Designing a minibinder for a DUF1064 domain-containing protein

A phenylalanine, set between a leucine and a tryptophan on one of the target's strands, is the landmark of this binding site. The target is a DUF1064 domain-containing protein from a marine sediment metagenome, and the binder is a 65-residue miniprotein. Every structure described here is computed, and every gain, loss or tie in binding is an estimate rather than a measurement.

Target sequence: MNGKKKYRNTPTYYNGLRFDSKAEGARAQELDMQKHVGAILFWLPQVTFRLGCAENKYRVDFLVVTKEGVRAEDVKGMETAKFKRDKKLWKAYGPCDLWIVRRQAKGWKMDIVEPSNTGQA

Starting binder: MAIFKDMLFKDKGIEFDVEGDTLTLKVLGKKYSSKLNSDGLPLDDDIDFFELVKELKEAIKKNYN

Predicted complex (target, then binder):
Amino acid sequence: MNGKKKYRNTPTYYNGLRFDSKAEGARAQELDMQKHVGAILFWLPQVTFRLGCAENKYRVDFLVVTKEGVRAEDVKGMETAKFKRDKKLWKAYGPCDLWIVRRQAKGWKMDIVEPSNTGQA
Amino acid sequence: MAIFKDMLFKDKGIEFDVEGDTLTLKVLGKKYSSKLNSDGLPLDDDIDFFELVKELKEAIKKNYN
Repeated sequence: MNGKKKYRNTPTYYNGLRFDSKAEGARAQELDMQKHVGAILFWLPQVTFRLGCAENKYRVDFLVVTKEGVRAEDVKGMETAKFKRDKKLWKAYGPCDLWIVRRQAKGWKMDIVEPSNTGQA
Repeated sequence: MAIFKDMLFKDKGIEFDVEGDTLTLKVLGKKYSSKLNSDGLPLDDDIDFFELVKELKEAIKKNYN
């Protein structure tokens, strides 16, 4: 097997959805299990937000709805300049918390971006 | 074709359903719909996700807490 791509760019399929990495596919499986057992209400894949203006598109990997609230999730393996910019835009304009989810050897690590726009508008 | 089958939901003013190539959410009586692309994903501009998140938060606050 000699056509191996960069590890984060290998497409993965779960439940008929195509994911850009194995970590994203594994996260979707985790969210499905959480829905099945009632820990979350439901989730949506690949949701796009326009942050501040129409040209600033950011697609989160998941939108997750729970009895406690709504969060977005983005599964990341590497921090790029584009992602650093998108985090700043999310902090300014995001409608909910963004969980930056990284796969660990056992489980997941989450860093939370809390938007500053949750006060009075 | 089993995309979203396990994601169907209906409880306390929140409904999530897929029929054919159309995803529909109803939140506190407001309806949000998107066609699904060939990968089973909602189109970028069919749903105002800022408004949807706002209404979901309201429904959760009202009906689950």

That phenylalanine is the target's F42, and the binder's strands rest against it. The binder's helix lies along a hydrophobic patch that includes target F49, L63 and V70, while its N-terminal loop reaches target N15 to L17. Each variant is made from the running best, initially the starting binder, and compared with it.

(1) The predicted outcome of V53->R is a large loss of binding. In the starting binder, this helix valine nestles among the target's F49, L63, V70, P95 and C96. With arginine, no reliable bound arrangement emerges, so there are no new contacts to inspect. A long, charged side chain is presumably hard to bury in such nonpolar surroundings. V53 stays.

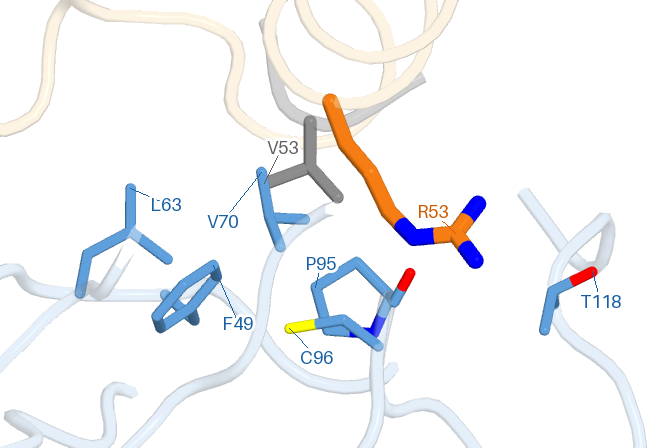
V53->R beside target F49, L63, V70, P95 and C96, with the old side chain gray, the new one orange and the target's residues blue. These views use one predicted model apiece and draw its polar contacts as dashes; the description keeps to bonds found in a majority of the models.

(2) The D39->E variant is predicted to bind about as well as the running best. The binder's D39 sits in a loop and only grazes the target's G16 and L17. Glutamate keeps the charge and adds a methylene, but merely brushes L17. With so little contact either way, a tie is unsurprising, and the mutation is not kept.

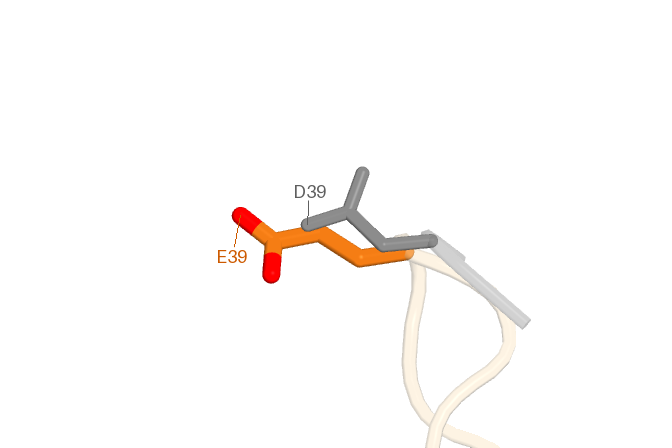
D39->E, with no target residue close enough to be drawn.

(3) The sequence containing D39->W binds with essentially unchanged tightness in the model. Tryptophan skims the target's G16 and L17, as aspartate does, and also R18. A large ring generally pays off when it can be buried, and this loop position seems to offer it little cover. D39 stays.

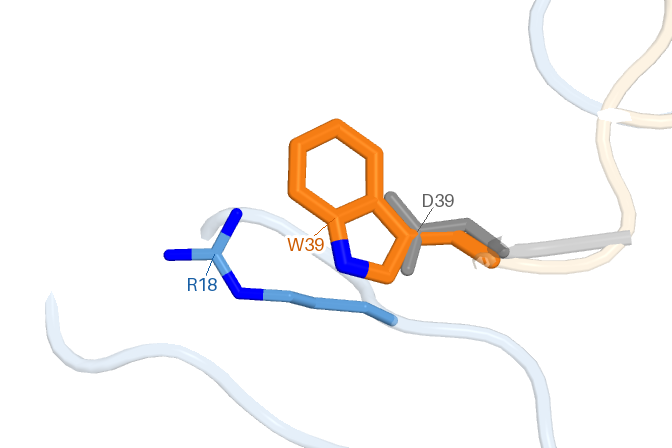
D39->W beside target R18.

(4) For I60->Y, the computed outcome is a large loss of binding. The isoleucine, on the binder's helix, leans against K67 and G69 in a turn of the target. The tyrosine variant cannot be placed on the target with any confidence. Glycine lets a neighbor come very close to the backbone, so there may be no room for a long, rigid ring. I60 is retained.

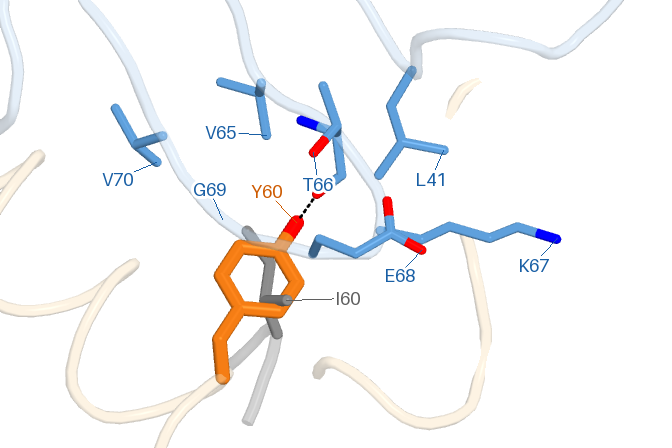
I60->Y with target L41 and the stretch from V65 to V70.

(5) The F50->M variant is expected to bind about equally well. On the binder's helix, F50 lies against the target's F49, R50 and P95. Methionine keeps F49 and P95 but lets go of R50. Elsewhere, binder I3, D6 and K57 lose their contacts with target L17, K35 and C96, respectively. A flexible hydrophobic side chain apparently suffices here, but it brings no advantage and is not adopted.

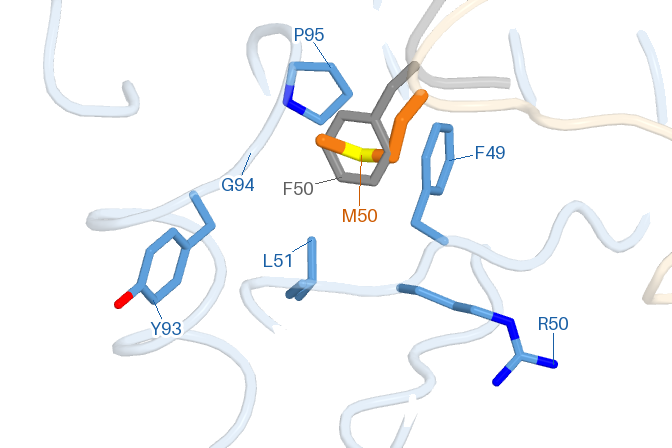
F50->M near target F49, R50, L51 and P95.

(6) With D39->Q, the binder's modelled hold on the target is about as tight as before. Glutamine removes the loop's negative charge at this position and only brushes target L17, where aspartate brushes both G16 and L17. Binder I60 also picks up target E68. In this design, neither charge nor size seems to matter much at position 39, and the aspartate remains.

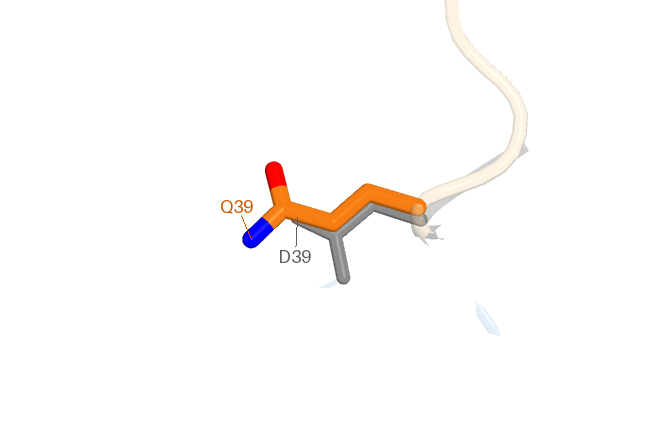
D39->Q, with no target residue near enough to appear.

(7) The predicted result of F49->L is a loss of binding. The binder's F49, on its helix, meets the target's V47 and the target's own F49. Leucine reaches both and adds T48, while binder I60 gains target V65. However, binder D44 loses its salt bridge to target K57, D6 its hydrogen bond to target K35, and L25 its contact with target F42. The broad aromatic ring may seat the binder in a way that leucine cannot, and it is kept.

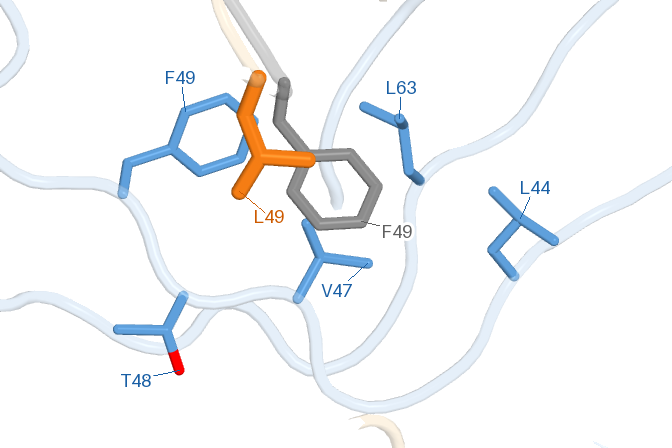
F49->L among target L44, V47, T48, F49 and L63.

(8) The Y64->D variant binds less well, according to the model. Near the end of the binder's helix, Y64 rests on the target's L41 and K67. Aspartate might be expected to pair with that lysine, but it hardly reaches it and leaves L41 altogether. Binder K12 moves onto target L41 and F4 onto target L44, while contacts with target K35, F42 and W43 are lost. A short acid appears to be a poor substitute for the ring's nonpolar surface, so Y64 stays.

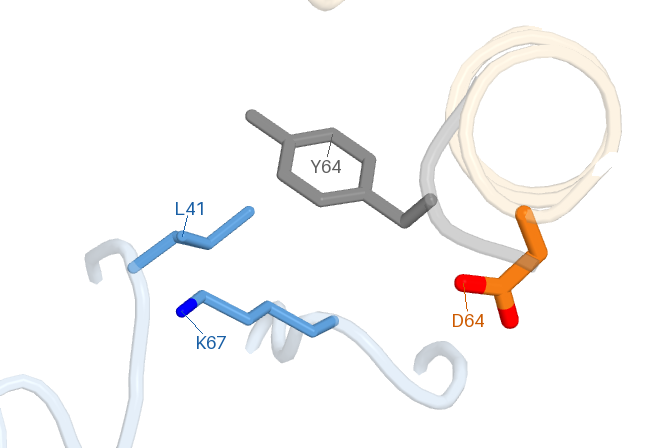
Y64->D beside target L41 and K67.

(9) The sequence containing A2->K is computed to bind with much the same tightness. A2, in the binder's N-terminal loop, has no lasting contact with the target. Lysine just grazes target N15, and binder I60 gains target E68. The added charge finds no partner and probably stays in solvent. The mutation is set aside.

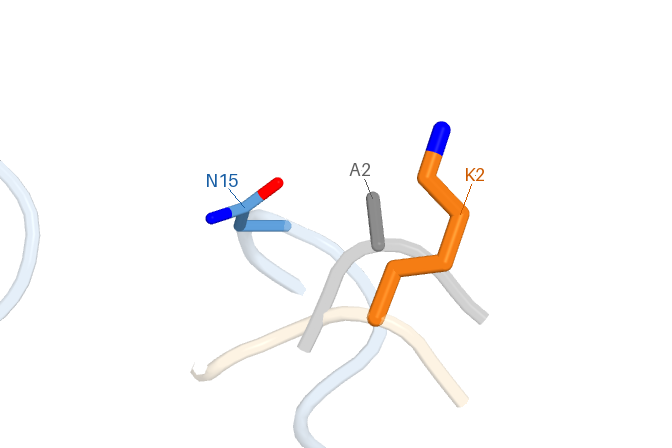
A2->K beside target N15.

(10) The predicted outcome of I3->N is a gain in binding. In the binder's N-terminal loop, isoleucine lies across the target's N15, G16 and L17. Asparagine gives up that packing, and its backbone instead forms a hydrogen bond with the backbone of N15. Because the bond does not use the side chain, the benefit is probably indirect: asparagine adopts backbone shapes that are difficult for a beta-branched isoleucine. This variant becomes the running best.

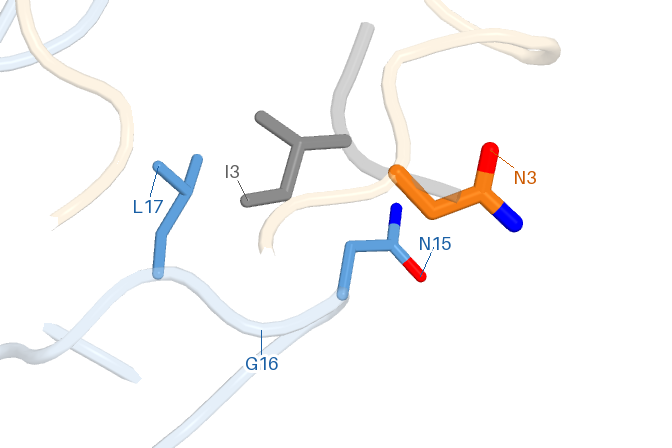
I3->N alongside target N15, G16 and L17.

(11) The L56->A variant is predicted to bind worse than the new running best. L56 reaches from the binder's helix to the target's V65. Alanine loses that contact and makes only a glancing one with target V70. Although alanine suits a helix, its methyl group likely leaves a gap between nonpolar surfaces. L56 is retained.

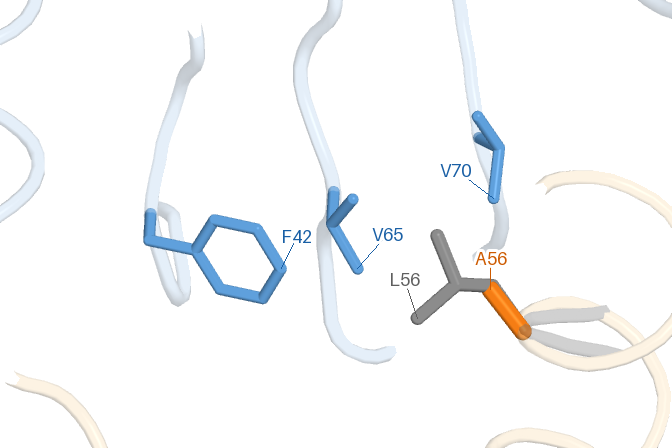
L56->A near target F42, V65 and V70.

(12) The sequence containing F9->L binds more loosely in the model. F9, on the binder's first strand, covers the target's L41 and F42, whereas leucine reaches only F42. Binder L56 and I60 gain target F42 and V65, respectively, but M7, F16 and L25 come away from target W43, L44 and F42. This suggests that the ring supports a whole hydrophobic cluster. F9 stays.

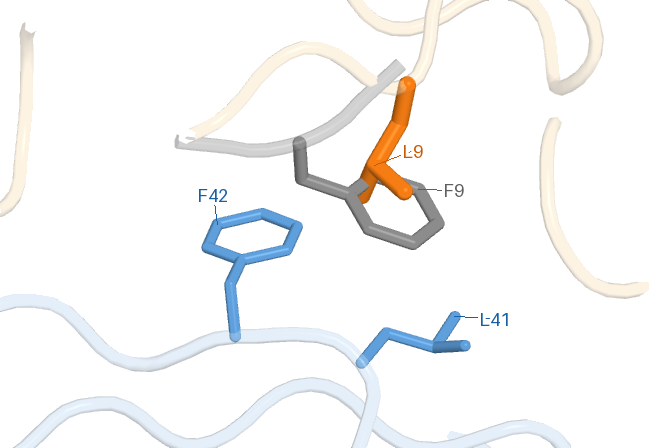
F9->L against target L41 and F42.

(13) For V53->L, the computed result is a loss of binding. Leucine keeps the valine's contacts with target F49, L63, V70 and P95 and adds C96. Meanwhile, its helix neighbors F50 and K57 lose target R50 and C96, respectively. One extra carbon may be enough to wedge the helix outward. Taken with the arginine variant, this points to a pocket sized for valine, which is kept.

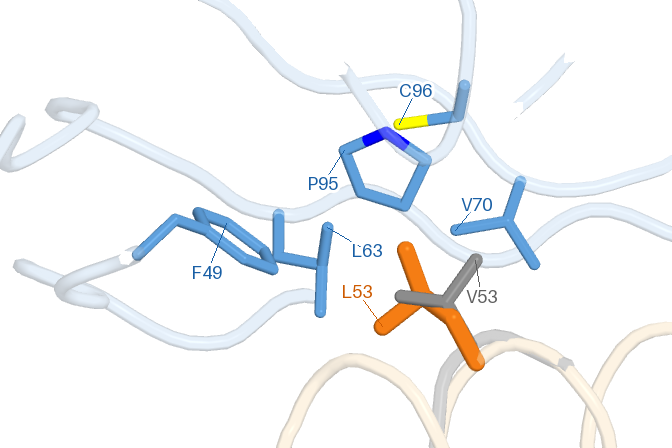
V53->L among target F49, L63, V70, P95 and C96.

(14) The F4->Y variant is predicted to bind better. In the running best, this N-terminal loop phenylalanine only skims the target's L17. Tyrosine settles against both L17 and P45, and binder D39 now lies against target R18. No hydrogen bond is seen for the added hydroxyl, so the gain plausibly comes from a better-seated ring. The mutation is carried forward, and the running best now contains I3->N+F4->Y.

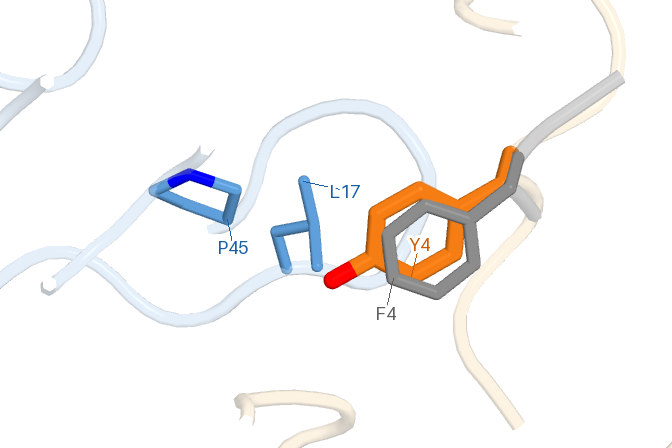
F4->Y with target L17 and P45.

(15) With F16->V, the modelled binding is looser. From the binder's second strand, F16 spans the target's F42 and L44, but the shorter valine reaches only F42. The N-terminal loop also rearranges: Y4 leaves target P45, and M7 trades target W43 for P45. Binder D6 gains a hydrogen bond to target N15 but comes close to the like-charged target D32. Valine favors strands, yet it seems too small to fill this space, and F16 stays.

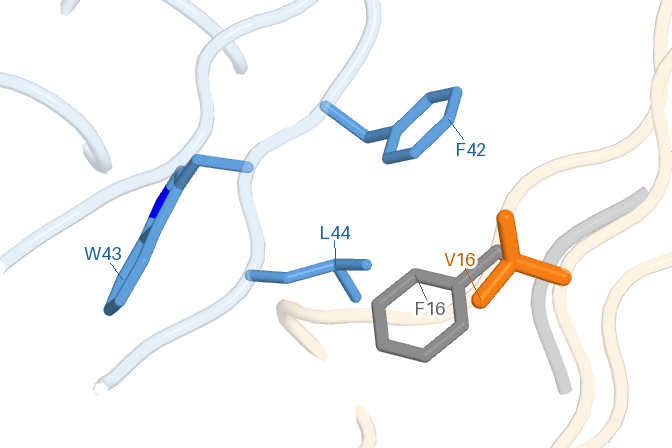
F16->V beside target F42, W43 and L44.

(16) The predicted outcome of Y64->L is a large loss of binding. Leucine at this helix position still meets the target's K67 but, like aspartate earlier, misses L41. Further away, binder Y4 and D39 lose target L17 and R18, and L8 loses its backbone hydrogen bond to target K35. Hydrophobicity alone apparently cannot replace tyrosine's reach, though the contacts do not explain why the drop is so steep. Y64 is retained.

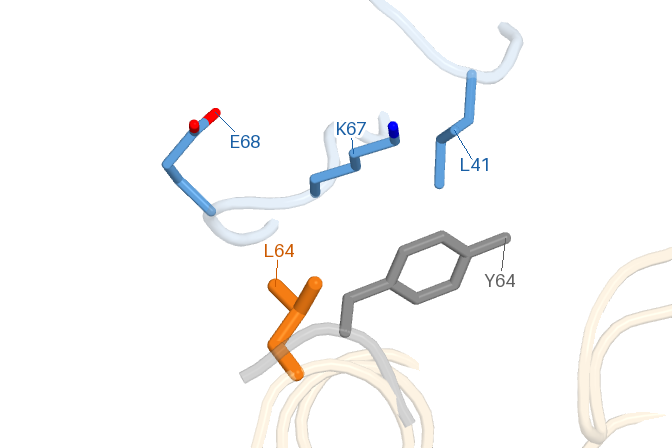
Y64->L near target L41, K67 and E68.

(17) The F49->W variant is expected to bind about as well as the running best. Tryptophan on the binder's helix keeps the phenylalanine's contacts with target V47 and F49 and extends to L44 and L63. Binder K57 also gains target V70. The extra contact brings no net benefit, but set beside the leucine result it suggests that this position prefers an aromatic ring. The phenylalanine remains.

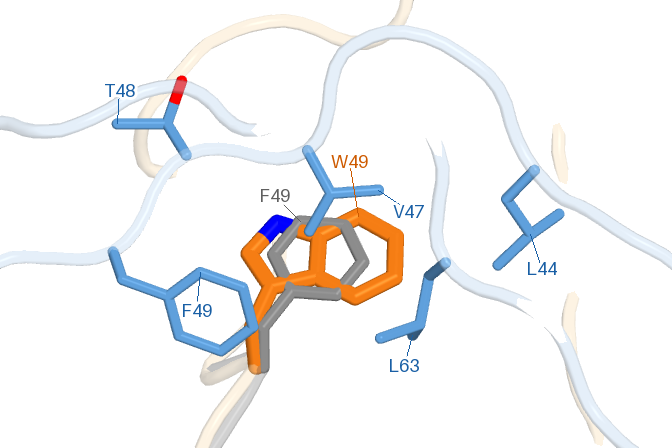
F49->W among target L44, V47, T48, F49 and L63.

(18) The sequence containing F50->I binds with about the same predicted tightness. Like methionine, isoleucine holds the target's F49 and P95 and gives up R50. Along the binder's helix, V53 gains target C96, while K57 shifts from C96 to V70. Covering target F49 and P95 with something nonpolar seems to be all that is needed here. The mutation is not carried forward.

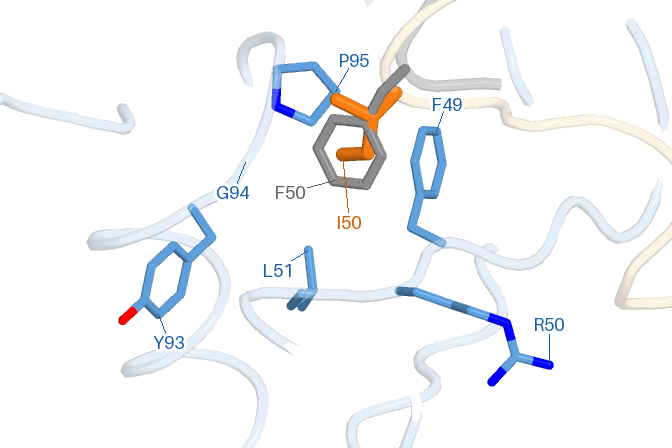
F50->I near target F49, R50, L51 and P95.

(19) For P42->K, the computed outcome is a large loss of binding. This proline in a binder loop has only fleeting contact with the target's P45 and Q46, and lysine makes no lasting contact at all. Binder Y4 and K57 gain target N15 and V70, but A2 leaves target L17, and the backbone hydrogen bonds from N3 to target N15 and from D6 to target K35 disappear. Proline may act by stiffening its loop, and a positive charge near target R59 could also be unwelcome. P42 stays.

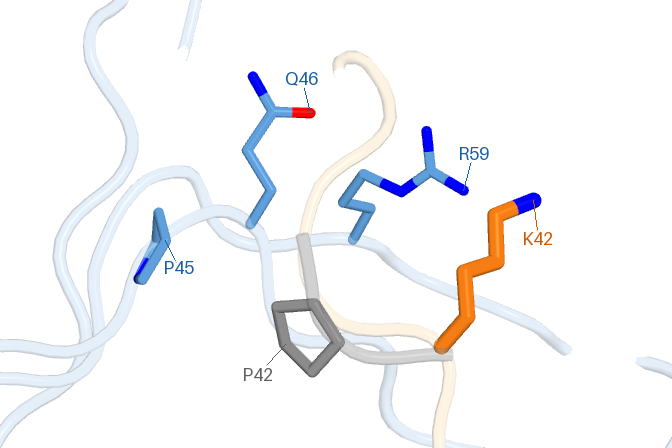
P42->K with target P45, Q46 and R59.

The best design overall carries I3->N+F4->Y and is predicted to bind far better than the starting binder, with a confidently modelled interface.

Final binder: MANYKDMLFKDKGIEFDVEGDTLTLKVLGKKYSSKLNSDGLPLDDDIDFFELVKELKEAIKKNYN

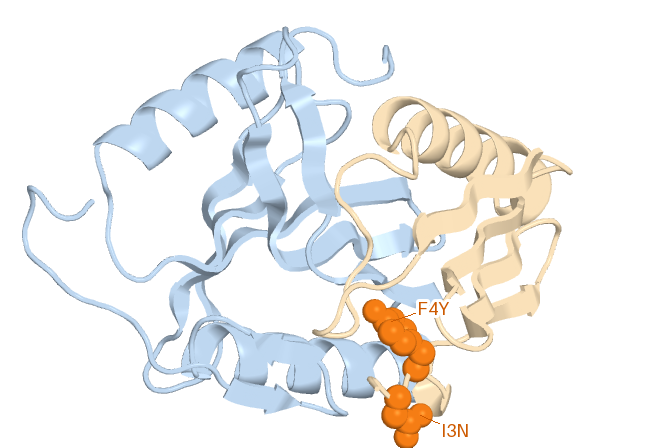
The whole final complex, with the target pale blue, the binder pale orange and the side chains that differ from the start shown as orange spheres.

The predictions favor a binder that covers the target's hydrophobic strands with well-fitted side chains. Around target L41, F42 and L44, that means aromatic rings at binder positions 9, 16 and 64, supported by I14 and L25. On the helix, it means phenylalanine or tryptophan at 49, a compact valine at 53, leucine at 56 and isoleucine at 60. Position 50 accepts phenylalanine, methionine or isoleucine.

At the edge of the site, the predictions favor asparagine at binder position 3, with its backbone bonded to target N15, and tyrosine at 4, against target L17 and P45. The final model also pairs binder D44 with target K57 and R59, and D45 with target R50, though neither aspartate is varied here. Positions 2 and 39 tolerate the substitutions tried, but those precede the contacts that A2 and D39 make with target L17 and R18 in the final design.

The changes to avoid, by these predictions, are shrinking the side chains at binder positions 9, 16, 49, 56 or 64, adding bulk at 53 or 60, and trading the proline at 42 for lysine, however little that proline touches the target.